Researcher: The target is a SEL1-like repeat protein from Alphaproteobacteria, or possibly one domain of it. The site is mostly helical, with a few loop residues, and the binder is a nanobody.

Target sequence: MLKSIIRNSILSVGLFMTIGSLANASTHDMIPNIDDQKIVDFEYFERKQDRCLEAFSRSEFEVAFAICTPLAKIGFRDAQLVTGLLYAYGEGTDKNLQRAKIWLMEALKNGREDAAQALSEFGMD

Starting nanobody: QVQLVEYGGGSVQAGGYLRLSCVASGSTSSILNRGWYRQAPGKERELVASIFYGNITYYADSVKGRFTISRDNAKNTVYLQMNSLKPEDTAVYYCAARLKRDPRYYYWGQGTQVTVSS

A model of the two together, with the target as the first chain:
């Protein structure tokens, strides 16, 4: 059974709540302590973020939107930047400059100073 | 329109290193992101590394820890530092870029050969 989503800030701070197994273990002994759980959760979300960036890089925009948007909602700032770009371009989702601005500003708030460049380039600052 | 030219390919022995460069010209201010792809004979072109705003980077699993993508905006240049090269890294390496106006369309360089002998 999956554990609760980690509410902590993303990769730059490294604190996570666990996501348990999606398809495999019902093994009850597999979660020994919180440090091990944090390591597993970190690797899971790091892989998800890699897939978000990979999909965007490959122009698989529907896939990118599907993967990046949930990550953006839980605070992953790189995914917030990509989600903002997807809305700004209307790729993988309908174009929505208002939502694009919200996500780009959230990425900036979370330490992606380069989101300011994207805001400026779309005339949103 | 954007033109991309790769430099720095060559032949090295396994364990060696190379640095590739990709110089962009034309409407470079309209570039959304750049990346490196590679294609070995008989295989599909595969994404190796990509770089976005503020040095957001992606690396394929096969090259993580060995390859580093970086850029110099003043020179409109993106680099791929390739360390600990393996024979399976042998391929033609292509620089790729997308423009903000049409992010679905790729521009490609001519490619540069990298050959890693055992």

Modeller: All the structures and binding effects here are computed, judged from how a prediction model rates the interface, with nothing measured. Numbering runs sequentially along each chain, without an antibody scheme, and every replacement is in the nanobody.

Researcher: What happens with tyrosine 58 to aspartate, in CDR2?

Modeller: It is predicted to weaken binding sharply. Tyr58 lies against the target's Asp50, Leu53 and Glu54, and the variant has no reliable pose. Losing the ring and adding negative charge beside those acids could both contribute.

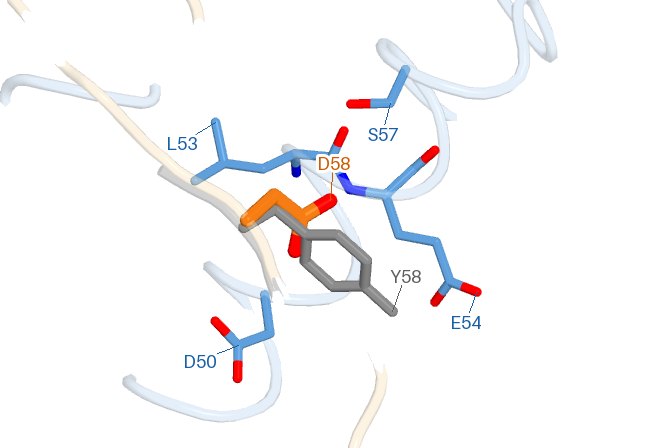
Tyrosine 58 to aspartate, overlaid on the earlier pose near target Asp50, Leu53 and Glu54, with the old side chain gray, the new one orange and target residues blue. In every panel, a dashed line is a polar contact in that particular model; the discussion ignores those that don't recur across predictions.

Researcher: And tyrosine 53 to lysine in CDR2, with tyrosine 106 to aspartate in CDR3?

Modeller: The pair scores far below the running best, still the starting design. Tyr53 contacts the target's Leu85, Gln117 and Ala118 and hydrogen-bonds to Glu121, while Tyr106 hydrogen-bonds along target Ser57 to Ser59. The variant cannot be placed confidently, and neither replacement can be singled out.

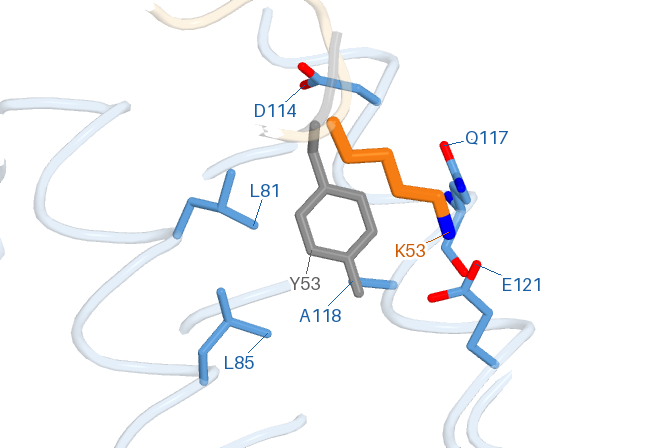
Tyrosine 53 to lysine, overlaid on the earlier pose near target Leu85, Gln117 and Glu121.

Researcher: What about glycine 54 to tyrosine with tyrosine 58 to asparagine, both in CDR2?

Modeller: Predicted affinity decreases steeply. Gly54 hydrogen-bonds through its backbone to the target's Arg112 and Asp114. A bulky ring might disturb that close approach, but Tyr58's ring goes too, and without a dependable pose the cause stays open.

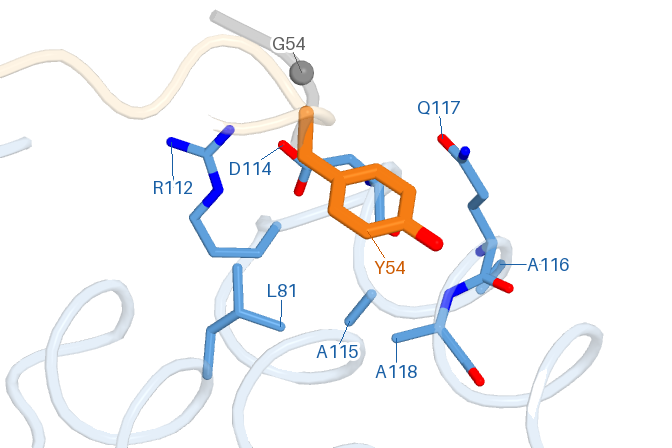
Glycine 54 to tyrosine, overlaid on the earlier pose near target Arg112 and Asp114.

Researcher: And glycine 54 to phenylalanine alone?

Modeller: That scores below the running best. The ring touches the target's Asp114, but the backbone hydrogen bonds disappear. Nanobody Leu32 also loses target Tyr89, and nanobody Tyr53 loses target Ala118. I infer that the loop fits better without bulk here.

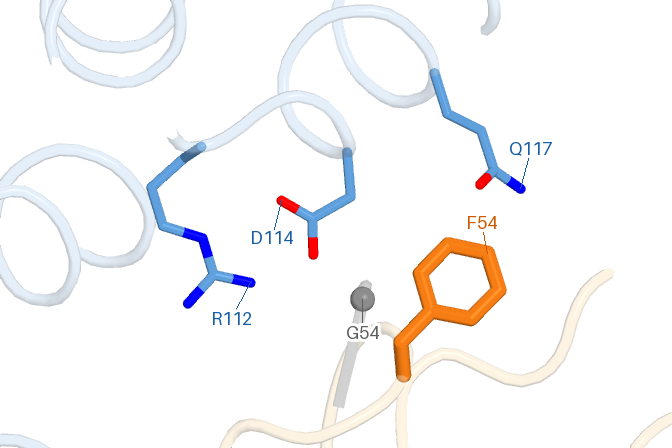
Glycine 54 to phenylalanine, with target Arg112, Asp114 and Gln117.

Researcher: How does serine 50 to arginine fare, in CDR2?

Modeller: It is predicted to weaken binding greatly, and the pose becomes uncertain. Ser50 hydrogen-bonds to the target's Ser57. A long, charged side chain may not fit where a small hydroxyl does.

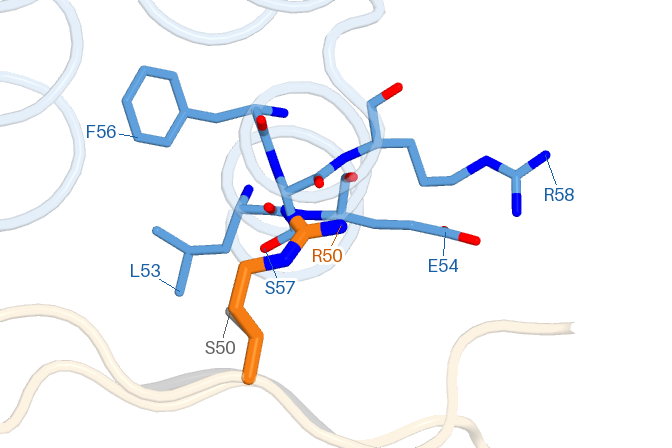
Serine 50 to arginine, overlaid on the earlier pose near target Phe56, Ser57 and Arg58.

Researcher: Next is tyrosine 53 to phenylalanine, with arginine 104 to serine in CDR3.

Modeller: Together they score far below the running best. Phe53 keeps the target's Gln117 and Ala118 but loses Leu85 and the hydrogen bond to Glu121. Arg104 rests on target Phe61 and forms a salt bridge with Glu91, whereas serine only grazes them. Either loss could matter.

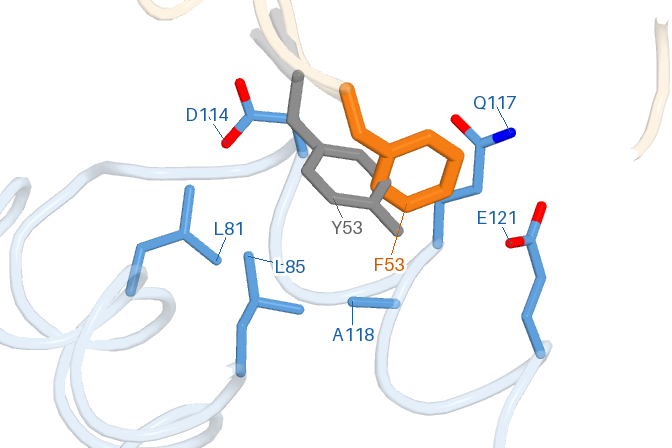
Tyrosine 53 to phenylalanine, with target Leu85, Gln117, Ala118 and Glu121.

Researcher: What does proline 103 to isoleucine do, in CDR3?

Modeller: It is predicted to strengthen binding and becomes the running best. Like proline, isoleucine contacts the target's Phe61 and Tyr89 and makes a backbone hydrogen bond to Ser59, but it also reaches Phe56 and Glu91. The branched hydrocarbon probably fills this aromatic patch better, although nanobody Leu32 loses contact with target Tyr89.

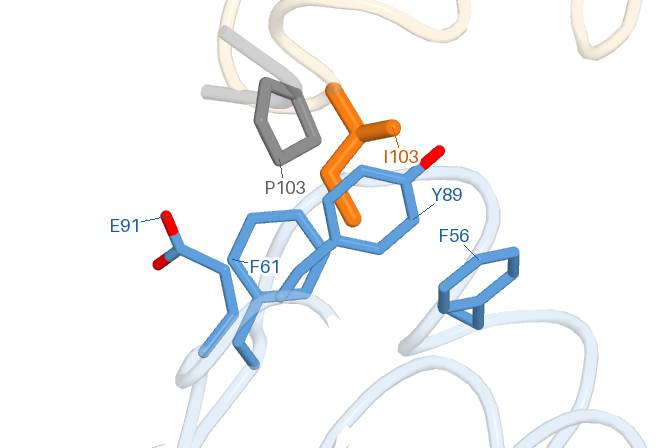
Proline 103 to isoleucine, with target Phe56, Phe61, Tyr89 and Glu91.

Researcher: And then isoleucine 103 to arginine?

Modeller: Predicted affinity is about unchanged, so isoleucine stays. Arginine keeps the backbone bond and the contacts with the target's Phe61 and Tyr89, and adds a salt bridge to Glu91. However, nanobody positions 32, 98 and 103 all lose target Phe56. The gains and losses may cancel.

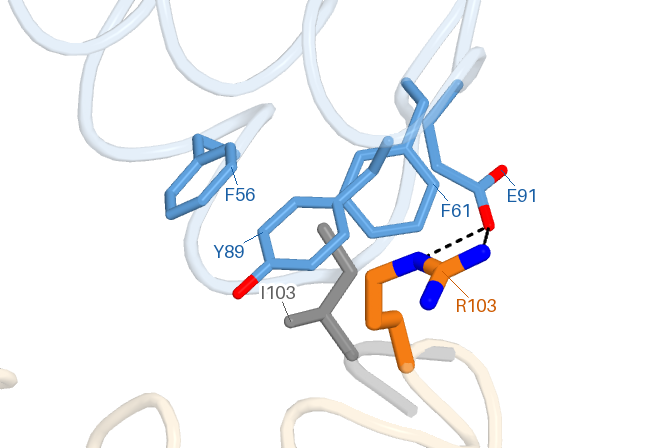
Isoleucine 103 to arginine, with target Phe56, Phe61, Tyr89 and Glu91.

Researcher: What about lysine 100 to glutamate, in CDR3?

Modeller: Predicted affinity decreases sharply. Lys100 forms a salt bridge with the target's Glu121. Glutamate keeps a backbone hydrogen bond to target Tyr89 but puts like charges together, and that repulsion is the likely cause. Nanobody Ile103 also loses its bond to target Ser59.

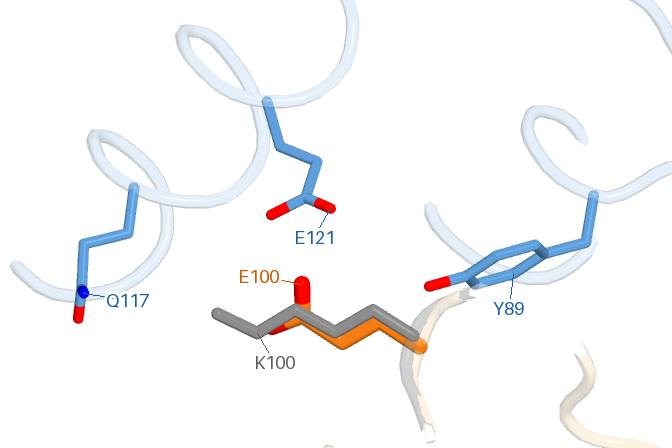
Lysine 100 to glutamate, with target Tyr89, Gln117 and Glu121.

Researcher: And isoleucine 56 to glutamine in CDR2, with tyrosine 106 to glycine?

Modeller: This step scores far below the running best and yields no trustworthy pose. Ile56 nestles among the target's Leu53, Asp78, Leu81 and Arg112, while Tyr106 lies against target Ser57 and bonds to its backbone. A polar amide may suit those leucines poorly, and glycine removes a whole ring, but the effects cannot be separated.

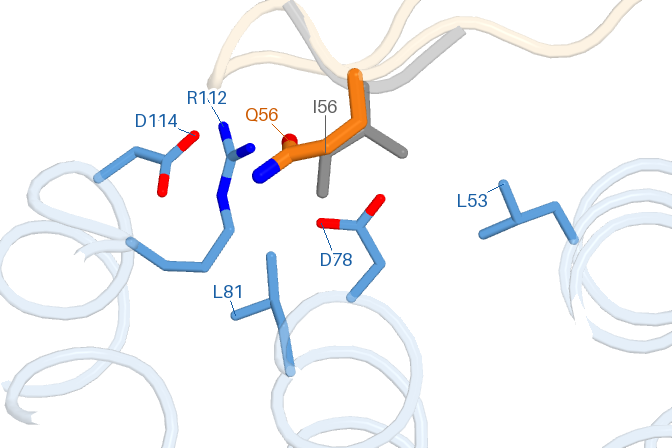
Isoleucine 56 to glutamine, overlaid on the earlier pose near target Leu53, Leu81 and Arg112.

Researcher: How about tyrosine 58 to proline?

Modeller: It is predicted to weaken binding substantially. Proline keeps the target's Leu53 but loses Asp50 and Glu54. Other contacts shift, and a new salt bridge from nanobody Asp61 to target Arg51 does not compensate. Since aspartate also does badly here, the broad tyrosine ring seems to matter.

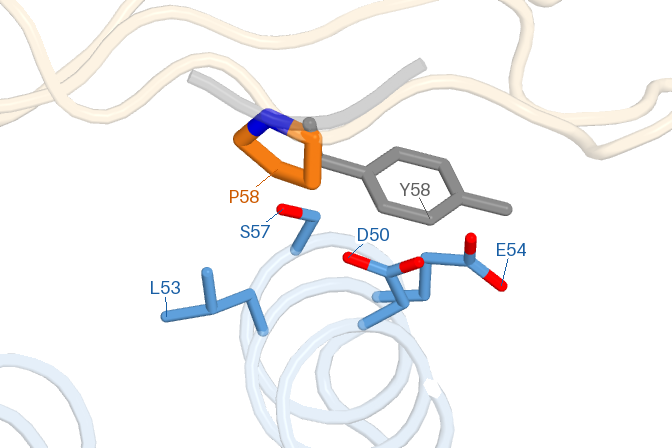
Tyrosine 58 to proline, with target Asp50, Leu53 and Glu54.

Researcher: What follows from arginine 98 to phenylalanine, in CDR3?

Modeller: A large decrease in predicted affinity. Both side chains contact the target's Phe56 and Ser57, but only arginine hydrogen-bonds to Ser59 and the backbone of Phe56. That suggests the position needs hydrogen-bond donors as well as bulk.

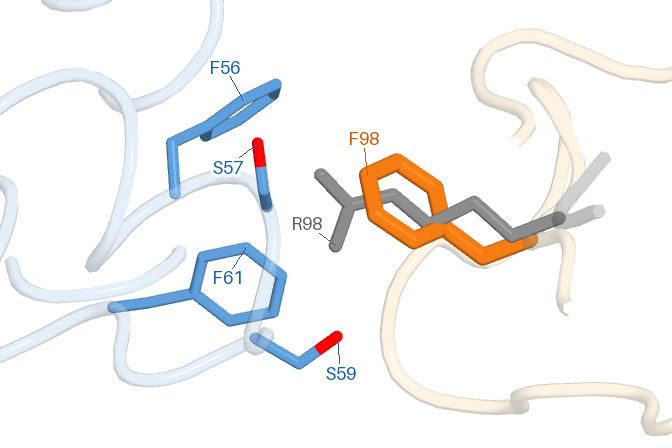
Arginine 98 to phenylalanine, with target Phe56, Ser57 and Ser59.

Researcher: And tyrosine 53 to serine?

Modeller: It scores far below the running best, where Tyr53 spans the target's Leu81, Leu85, Asp114, Gln117 and Ala118. Serine hydrogen-bonds to target Arg112 and Asp114 but gives up the rest. New polar bonds apparently cannot replace the ring's coverage of this partly hydrophobic surface.

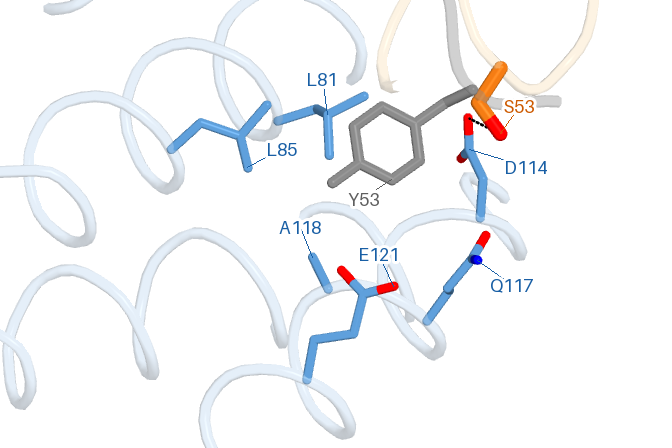
Tyrosine 53 to serine, with target Leu81, Leu85, Asp114 and Ala118.

Researcher: What about leucine 32 to phenylalanine in CDR1, with tyrosine 106 to phenylalanine?

Modeller: Predicted affinity increases, and both carry forward into the running best. Leu32 touches the target's Phe56, and the larger Phe32 adds Leu85. Phe106 gives up the hydrogen bond to target Ser57 and lies against Arg58 and Ser59. Better hydrophobic packing is plausible, though a few contacts elsewhere lapse and neither replacement can take the credit alone.

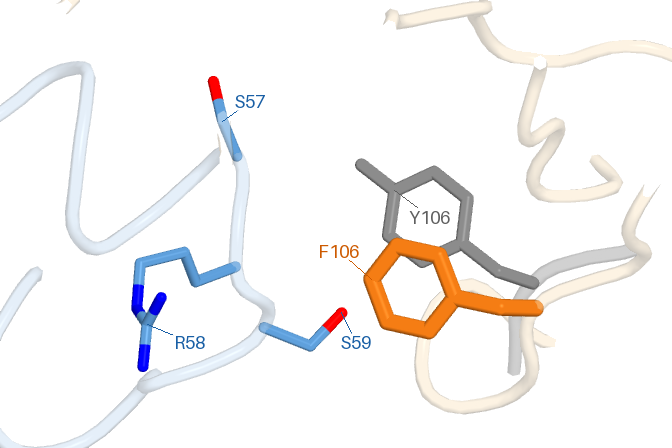
Tyrosine 106 to phenylalanine, with target Ser57, Arg58 and Ser59.

Researcher: And lysine 100 to glutamate on this background?

Modeller: It is predicted to weaken binding severely, this time leaving no credible pose. Lys100 still pairs with the target's Glu121 in the running best, so charge repulsion is again the likely explanation.

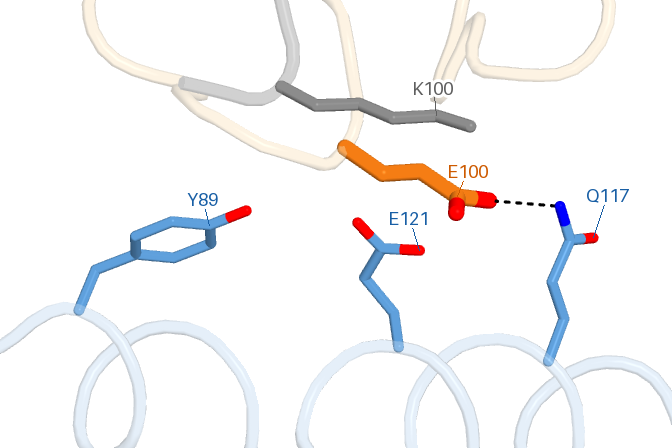
Lysine 100 to glutamate, with target Tyr89, Gln117 and Glu121.

Researcher: Which design comes out best overall?

Modeller: The one carrying leucine 32 to phenylalanine, proline 103 to isoleucine and tyrosine 106 to phenylalanine. Its predicted interface is confident and scores far above the starting design's.

Final nanobody: QVQLVEYGGGSVQAGGYLRLSCVASGSTSSIFNRGWYRQAPGKERELVASIFYGNITYYADSVKGRFTISRDNAKNTVYLQMNSLKPEDTAVYYCAARLKRDIRYFYWGQGTQVTVSS

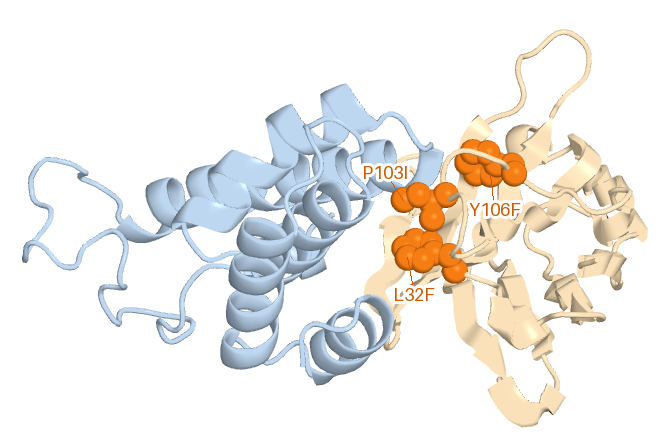
The whole final complex, with the target pale blue, the nanobody pale orange and side chains that differ from the start as orange spheres.

Researcher: So what does this target want from a binder?

Modeller: The predictions favor broad side chains over its hydrophobic patches. That means nanobody Tyr53 across target Leu81, Leu85 and Ala118, Tyr58 over target Leu53, and isoleucine at 103 against target Phe56, Phe61 and Tyr89, where arginine does about as well. Phenylalanines at nanobody positions 32 and 106 are favored as a pair.

They also favor specific polar partners: nanobody Ser50 for target Ser57, Arg98 for target Ser59 and the Phe56 backbone, and a positive Lys100 for target Glu121. Nanobody Ile56 and Arg104 look worth keeping, though each is replaced only alongside another residue.

In the nanobody, the predictions argue against bulk at 50 or 54, small side chains at 53 or 58, a nonpolar ring at 98, and negative charge at 58 or 100, where it faces the target's own acids.